# Exploring an antibody interface with a DUF4258 protein

The target is a bacterial DUF4258 domain-containing protein.

Target sequence: MRLAGRHLTRDEIFGAVDSYEVIESYPDDKYLPSYLAWAAQGGGAFHVLFAIDIEADHVSVVTAYRPDASDWESDLKTRRRKS

Starting antibody Fv, with VH and VL each numbered sequentially: VH: EVQLVQSGAEVKKPGSSVKVSCKASGGSINDYAYSWVRQAPGQGLEWMGGIIHIFGLVNYAQKFQGRVTITADESTSTAYMELSSLRSEDTAVYYCARLYLENSPEEEPSWGQGTLVTVSS VL: NFMLTQPHSVSESPGKTVTISCTRSSGSIGKVMVYWYQQRPGSAPTTVIYRNNNRPSGVPDRFSGSIDSSSNSASLTISGLKTEDEADYYCQSGDYSTKVEVFGGGTKLTVL

Predicted complex (target, then binder):
Amino acid sequence: MRLAGRHLTRDEIFGAVDSYEVIESYPDDKYLPSYLAWAAQGGGAFHVLFAIDIEADHVSVVTAYRPDASDWESDLKTRRRKS
Amino acid sequence: EVQLVQSGAEVKKPGSSVKVSCKASGGSINDYAYSWVRQAPGQGLEWMGGIIHIFGLVNYAQKFQGRVTITADESTSTAYMELSSLRSEDTAVYYCARLYLENSPEEEPSWGQGTLVTVSS
Amino acid sequence: NFMLTQPHSVSESPGKTVTISCTRSSGSIGKVMVYWYQQRPGSAPTTVIYRNNNRPSGVPDRFSGSIDSSSNSASLTISGLKTEDEADYYCQSGDYSTKVEVFGGGTKLTVL
């Protein structure tokens, strides 16, 4: 399971905010518009899914996780295509 | 096009558990959000929970919290829903549905055929 | 949590137009996408409108969806009613903060 590792803490998530790079966008999601960001952590990376409520001027972190190399290219930013 | 094929009907005793499978004929499970929805006889549709496997995100309706477990198996393109501590009011048709995660104007939710679970009381 | 309220039933004559409402009790309906499903007796639901106003392939163009932010509601409109349109119709929307999906109570459409 991709989620078997330790959960990311709030301090770890927000501590990397200067490194955030949006790698996927879901503007027509069933929920608020959401975006997947890549974030640096030590020599590795994690992903943050966040949503923007423009009317409320609010950004929420939906989840954060360490990407599995079997699902992502070596830069951890591009999904691997699986046939 | 893509079909979601669910496991067959089940008859269960109160207090037992049921696990329903939902296998997709195409597409990577990582590209979709899966939802589980049930419908008791003569009633409307009731959302139970969902999974977005690639994000490690699982959410449950409060009514089912603690009794439902939703999982996914990437290698078989199969989502699962397990409901424990069954009661007679859990008699329903259970549906899976999935929706493509990225913005695609041509992608609508797909529904499985439904699985009847009967809990004898 | 929020609710989606639909009329319990609506009826109209063949050839006429019906509108089925779906009113959201809290949070703005315009912030998220609304889906509409048709269900005939004994069958699984099928999608007739997705992402507010898009029709799947095979759904006639007499089906349309709309959003009214001022009344915090969505509507499914079916023009040129045919007897085959007789079914239950459900709206669905979500709540981003909890990732909960909510169905409306359903509307039984009768074509008389």

All structures and binding effects described here are computed rather than measured.

## 1. VL positions 99 and 101

This candidate changes K to R at position 99 and E to D at position 101, both in CDR-L3. VL K99 pairs with target D29 and touches Y31 and V62, while VL E101 engages target K30 and Y31.

Predicted binding is much stronger, making this the current lead. Both salt bridges survive, and the VL R99 backbone adds a hydrogen bond to target Y31. Some contacts elsewhere lapse, but the same charges may fit better in these shapes.

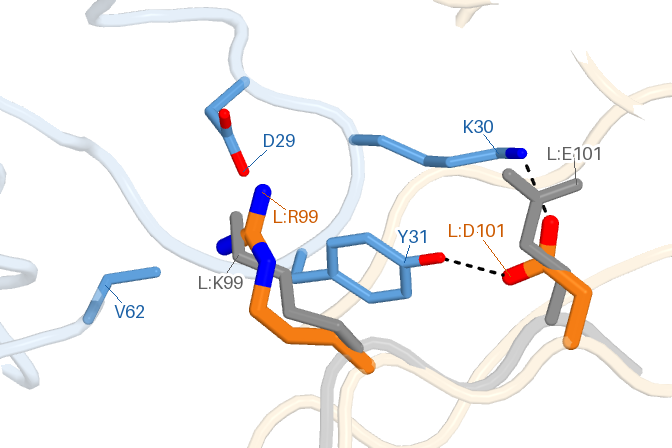
VL K to R at position 99 and E to D at position 101, with old side chains gray, new ones orange, and target D29, K30, Y31 and V62 blue. The close-ups each come from a single predicted structure, whose polar contacts are dashed; some don't hold up in repeat predictions, and the text doesn't count them.

## 2. VL positions 32 and 35

In CDR-L1, the changes are V to W at position 32, which touches target Y31, and Y to Q at position 35, which rests against target K30.

The pair is predicted to impair binding severely, so the current lead stays. No reliable complex emerges; tryptophan may crowd the target loop, or glutamine may give it too little support.

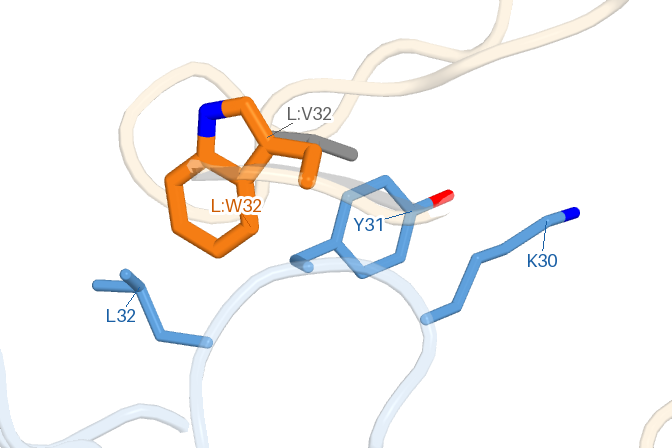
VL V to W at position 32, overlaid on the current lead's pose beside target K30, Y31 and L32.

## 3. VH position 54 and VL position 31

VH changes I to Y at position 54, where CDR-H2 meets target W72 and R79. VL changes K to V at position 31, where CDR-L1 touches target L32 and pairs with D53.

This candidate greatly underperforms in silico and is dropped. Its placement is uncertain, but valine cannot form the salt bridge, a plausible cost.

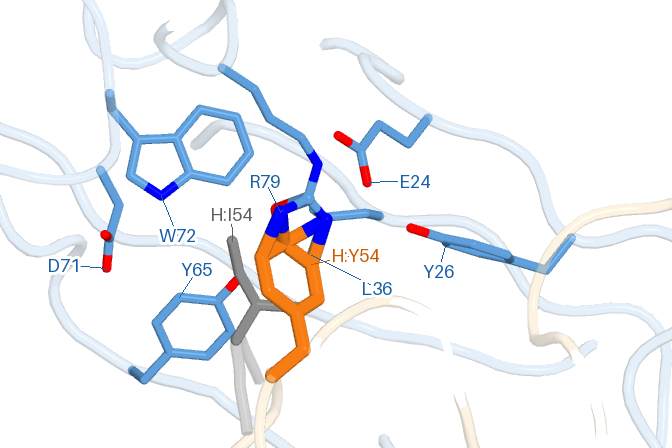
VH I to Y at position 54, with target residues including W72 and R79.

## 4. VH position 102 and VL position 96

Here VH takes E to K at position 102 in CDR-H3, and VL takes Y to P at position 96 in CDR-L3. The glutamate touches target Y26, and the tyrosine covers target Y31 and L32.

A predicted gain makes this the current lead. VH K102 lies against target R79 despite their like charges, and VL P96 keeps the L32 contact. Removing an acid that sits near target E24 in the starting model may help, as may stiffening CDR-L3.

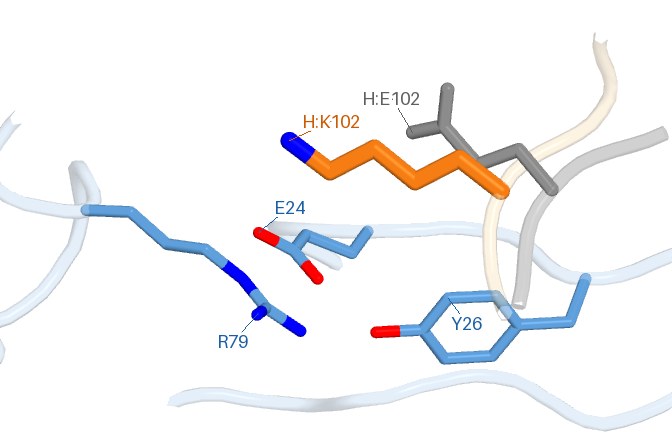
VH E to K at position 102, with target E24, Y26 and R79.

## 5. VL positions 33 and 94

Next come M to W at position 33 in CDR-L1 and G to Y at position 94 in CDR-L3. The methionine contacts target D28 and K30, bonding backbone to backbone with the latter. The glycine only grazes target Y31.

The changes are expected to reduce affinity sharply, and neither is kept. With no dependable model of the complex, crowding by the large rings is only a guess.

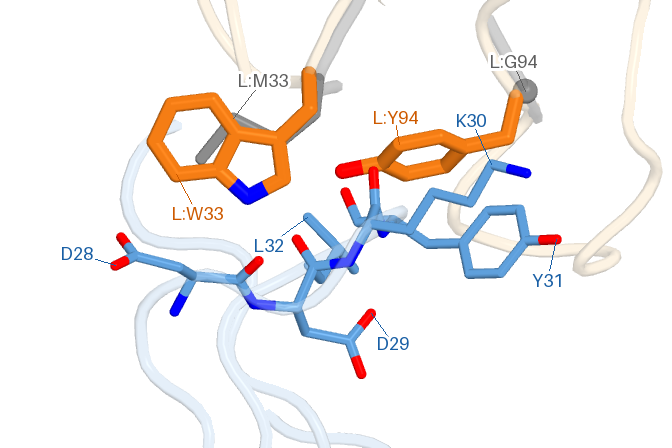
VL M to W at position 33 and G to Y at position 94, superimposed on the current lead's pose near target D28 through L32.

## 6. VL positions 96 and 99

CDR-L3 receives P to I at position 96 and R to F at position 99. The proline touches target L32, while the arginine pairs with target D29 and contacts Y31 and V62.

The predicted loss is large, and the current lead stands. The binding geometry is unresolved, although phenylalanine would presumably deprive D29 of its charged partner.

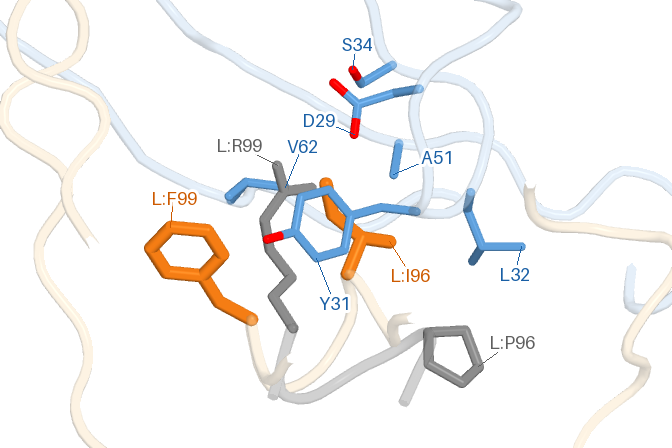
VL P to I at position 96 and R to F at position 99, near target D29, Y31, L32 and V62.

## 7. VH position 55 and VL position 94

VH changes F to W at position 55, a CDR-H2 residue nestled among target Y26, L36, L49 and Y65. VL changes G to F at position 94, at the edge of target Y31.

Predicted binding is far weaker, so both are discarded. No convincing arrangement is found. Either site may lack room for the added bulk.

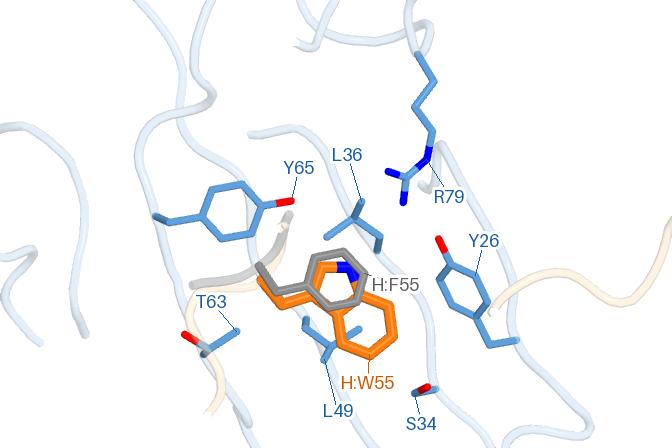
VH F to W at position 55, among target Y26, L36, L49 and Y65.

## 8. VH position 33 and VL position 100

This candidate combines VH A to E at position 33 in CDR-H1 with VL V to T at position 100 in CDR-L3. The alanine has no consistent target contact, and the valine just brushes target Y31.

It outperforms the current lead in silico and replaces it. VH E33 forms a salt bridge with target K30, VL T100 remains peripheral, and VH L101 now touches target Y26. The added charge pair is a plausible explanation, though neither change is tested alone.

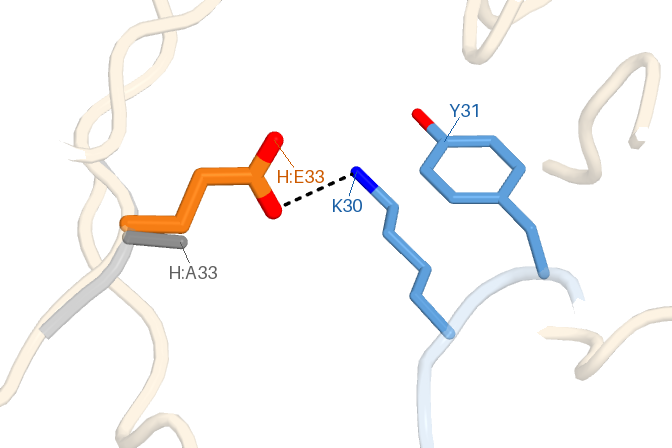
VH A to E at position 33, with target K30 and Y31.

## 9. VH position 54 and VL position 33

The changes are VH I to F at position 54, against target W72 and R79, and VL M to N at position 33, against target D28 and K30.

Together they are predicted to impair binding and are not retained. VH F54 also reaches target D71, and VL N33 bonds to the target D29 backbone. However, the methionine's packing disappears, as does the hydrogen bond from VH N30 to D71, which may outweigh the additions.

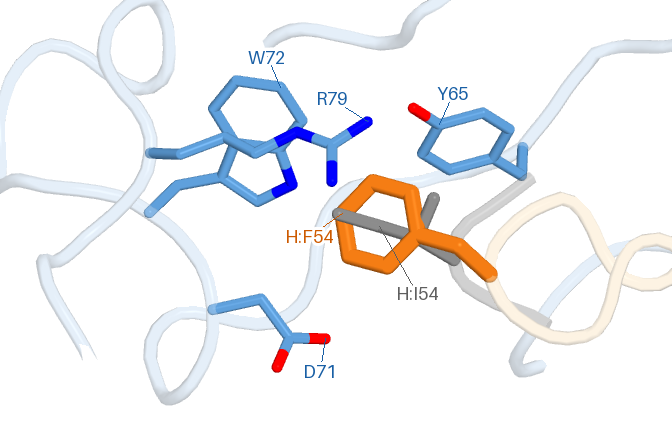
VH I to F at position 54, beside target Y65, D71, W72 and R79.

## 10. VH positions 30 and 55

VH takes N to R at position 30 in CDR-H1 and F to M at position 55. The asparagine hydrogen-bonds to target D71 and, through its backbone, R79. The phenylalanine contacts target Y26, L36, L49 and Y65.

Predicted binding is weaker, leaving the current lead in place. VH R30 gains a salt bridge with D71, but VH M55 misses L49. A flexible methionine probably fills this hydrophobic patch less well than the ring.

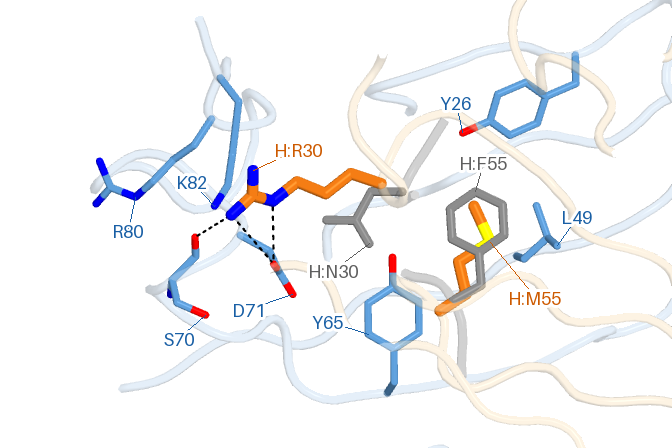
VH N to R at position 30 and F to M at position 55, with target Y26, L49, Y65 and D71.

## 11. VH position 30 and VL position 101

VH N to F at position 30 accompanies VL D to Y at position 101. The asparagine bonds to target D71 and R79; the aspartate pairs with target K30 and hydrogen-bonds to Y31.

A large predicted loss rules this candidate out. Its contacts cannot be assigned reliably, but replacing two small polar partners with rings likely disrupts their bonding.

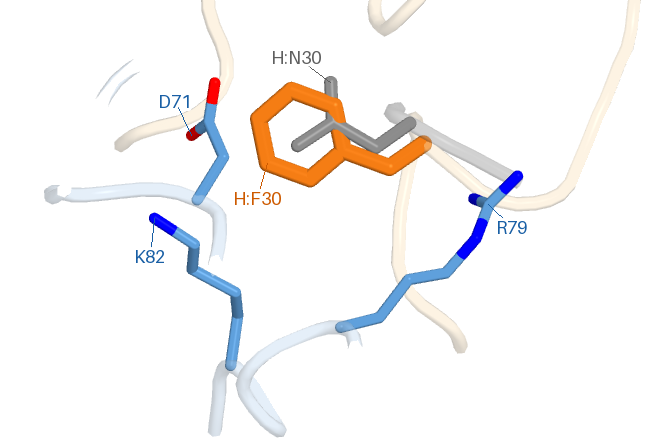
VH N to F at position 30, near target D71, R79 and K82.

## 12. VH positions 33 and 54

Here the changes are E to D at position 33, which pairs with target K30, and I to Y at position 54, which leans on target W72 and R79.

The candidate underperforms in silico and is set aside. VH D33 keeps the salt bridge, and VH Y54 hydrogen-bonds to target E24. Yet VH N30 loses its bonds to the target and VH F55 leaves target Y65, suggesting that the tyrosine displaces its neighbors.

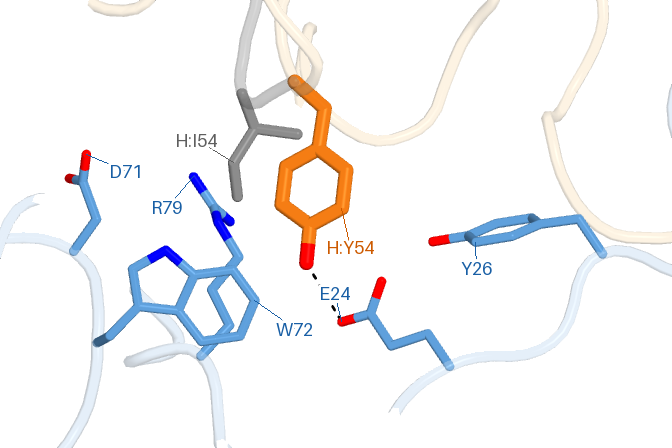
VH I to Y at position 54, with target E24, D71, W72 and R79.

## 13. VL positions 96 and 100

In CDR-L3, P to D at position 96 joins T to Y at position 100. The proline rests on target L32, and the threonine skims target Y31.

These changes are expected to reduce affinity, so the current lead holds. VL Y100 adds little contact. VL D96 still touches L32 but sits near target D53, where repulsion may be the cost, and VL K31 loses its L32 contact.

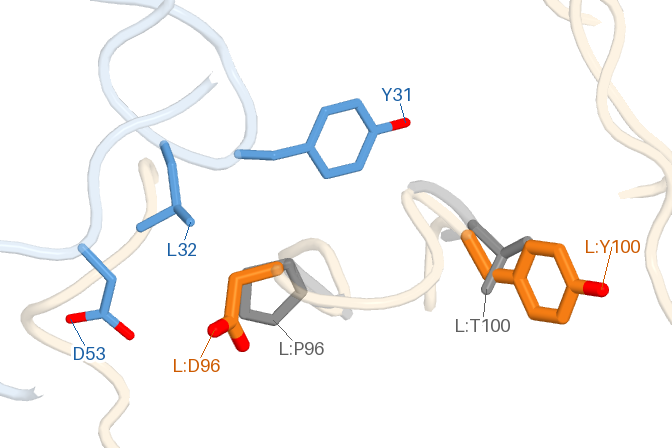
VL P to D at position 96 and T to Y at position 100, beside target Y31, L32 and D53.

## 14. VL positions 31 and 99

This candidate changes K to I at position 31 and R to L at position 99. The old residues form salt bridges with target D53 and D29, respectively.

Predicted binding is much weaker, and neither change carries forward. VL I31 touches only target E55, while VL L99 holds target Y31 but loses V62. Both salt bridges are gone, and nonpolar contact apparently cannot compensate.

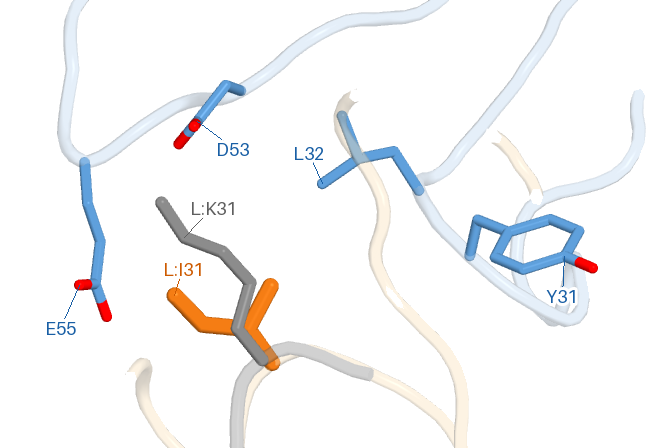
VL K to I at position 31, with target Y31, L32, D53 and E55.

## 15. VH position 103 and VL position 99

VH changes N to R at position 103, where CDR-H3 hydrogen-bonds to target D28. VL changes R to Q at position 99, the partner of target D29.

The result is a steep predicted loss, so the current lead remains. No trustworthy pose is available. Glutamine lacks the charge to pair with D29, and arginine may be too long for the site beside D28.

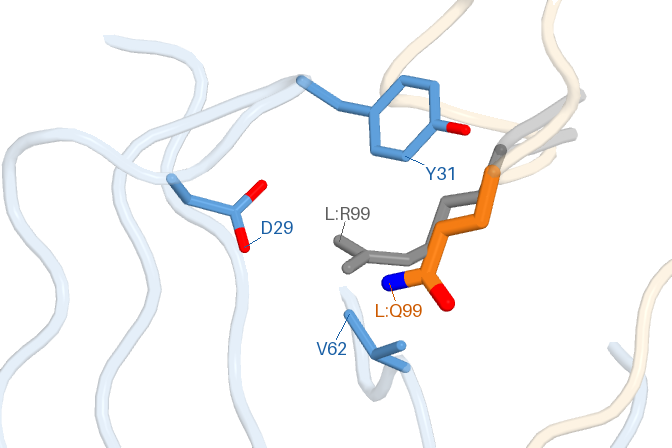
VL R to Q at position 99, placed on the current lead's pose with target D29, Y31 and V62.

## 16. VL positions 95 and 101

CDR-L3 takes D to F at position 95, which scarcely reaches target Y31, and D to M at position 101, which bonds to target K30 and Y31.

The pair underperforms heavily in silico and is rejected. Both new side chains make only marginal contact, and VH E33 also loses its salt bridge. Target K30 thus loses both acidic partners, a likely cause.

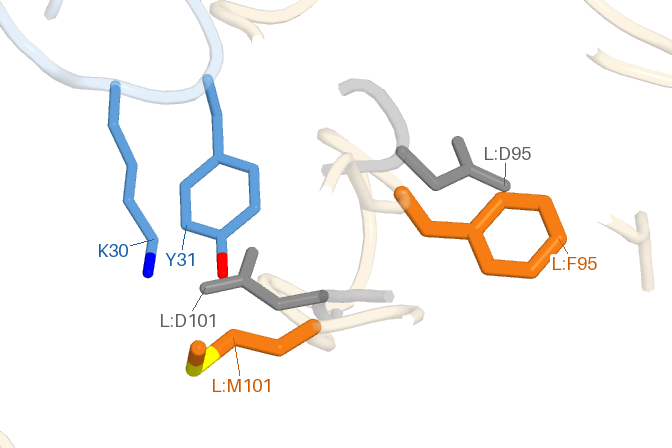
VL D to F at position 95 and D to M at position 101, near target K30 and Y31.

## 17. VH position 33 and VL position 31

VH E to K at position 33 comes with VL K to R at position 31. The glutamate pairs with target K30; the lysine pairs with target D53 and touches L32.

The combination is predicted to impair binding greatly and is not adopted. The modelled complex is unreliable, but a lysine facing K30 would probably repel it. The arginine's own effect cannot be separated.

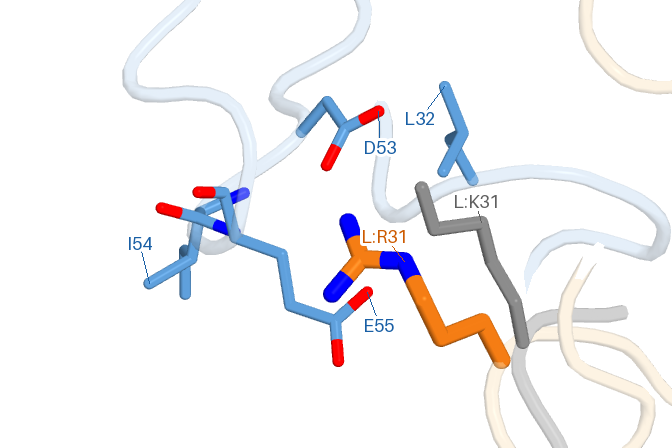
VL K to R at position 31, overlaid on the current lead's pose near target L32, D53 and E55.

## What the predictions favor

Candidate 8 is the best overall, with far stronger predicted binding than the start. It carries VH E33 and K102 with VL P96, R99, T100 and D101.

Final sequence: VH: EVQLVQSGAEVKKPGSSVKVSCKASGGSINDYEYSWVRQAPGQGLEWMGGIIHIFGLVNYAQKFQGRVTITADESTSTAYMELSSLRSEDTAVYYCARLYLKNSPEEEPSWGQGTLVTVSS VL: NFMLTQPHSVSESPGKTVTISCTRSSGSIGKVMVYWYQQRPGSAPTTVIYRNNNRPSGVPDRFSGSIDSSSNSASLTISGLKTEDEADYYCQSGDPSTRTDVFGGGTKLTVL

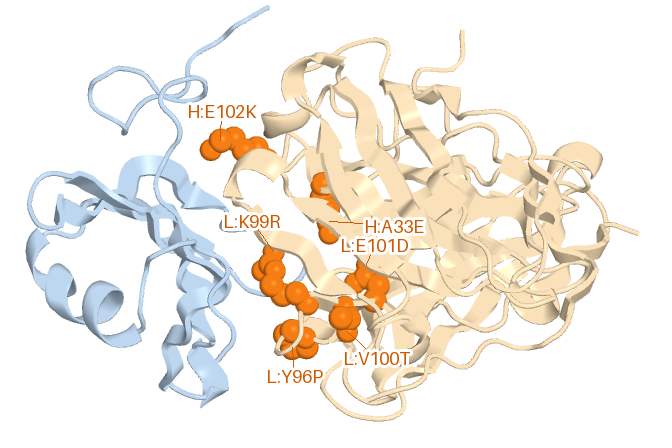
The whole final complex, with the target pale blue, the antibody pale orange, and side chains that differ from the start as orange spheres.

The predictions favor matched charges around the target loop from D28 to L32: acids at VH 33 and VL 101 for target K30, arginine at VL 99 for D29, and lysine at VL 31 for nearby D53. VH N103 supplies a hydrogen bond, while VL V32, M33, Y35 and P96 provide packing.

On the target's hydrophobic surface, they favor phenylalanine at VH 55 against Y26, L36, L49 and Y65, and isoleucine at VH 54 against W72. Alongside, VH N30 bonds to target D71, VH D31 pairs with target R79 and R81, and VH K102 lies against target Y26.

Because changes come in pairs, single-residue preferences remain inferences. Still, the predictions argue against removing the charged partners, placing like charges near target K30 or D53, and introducing larger rings at VH 54 and 55 or VL 32, 33 and 94. They favor added contacts that leave the main existing ones intact.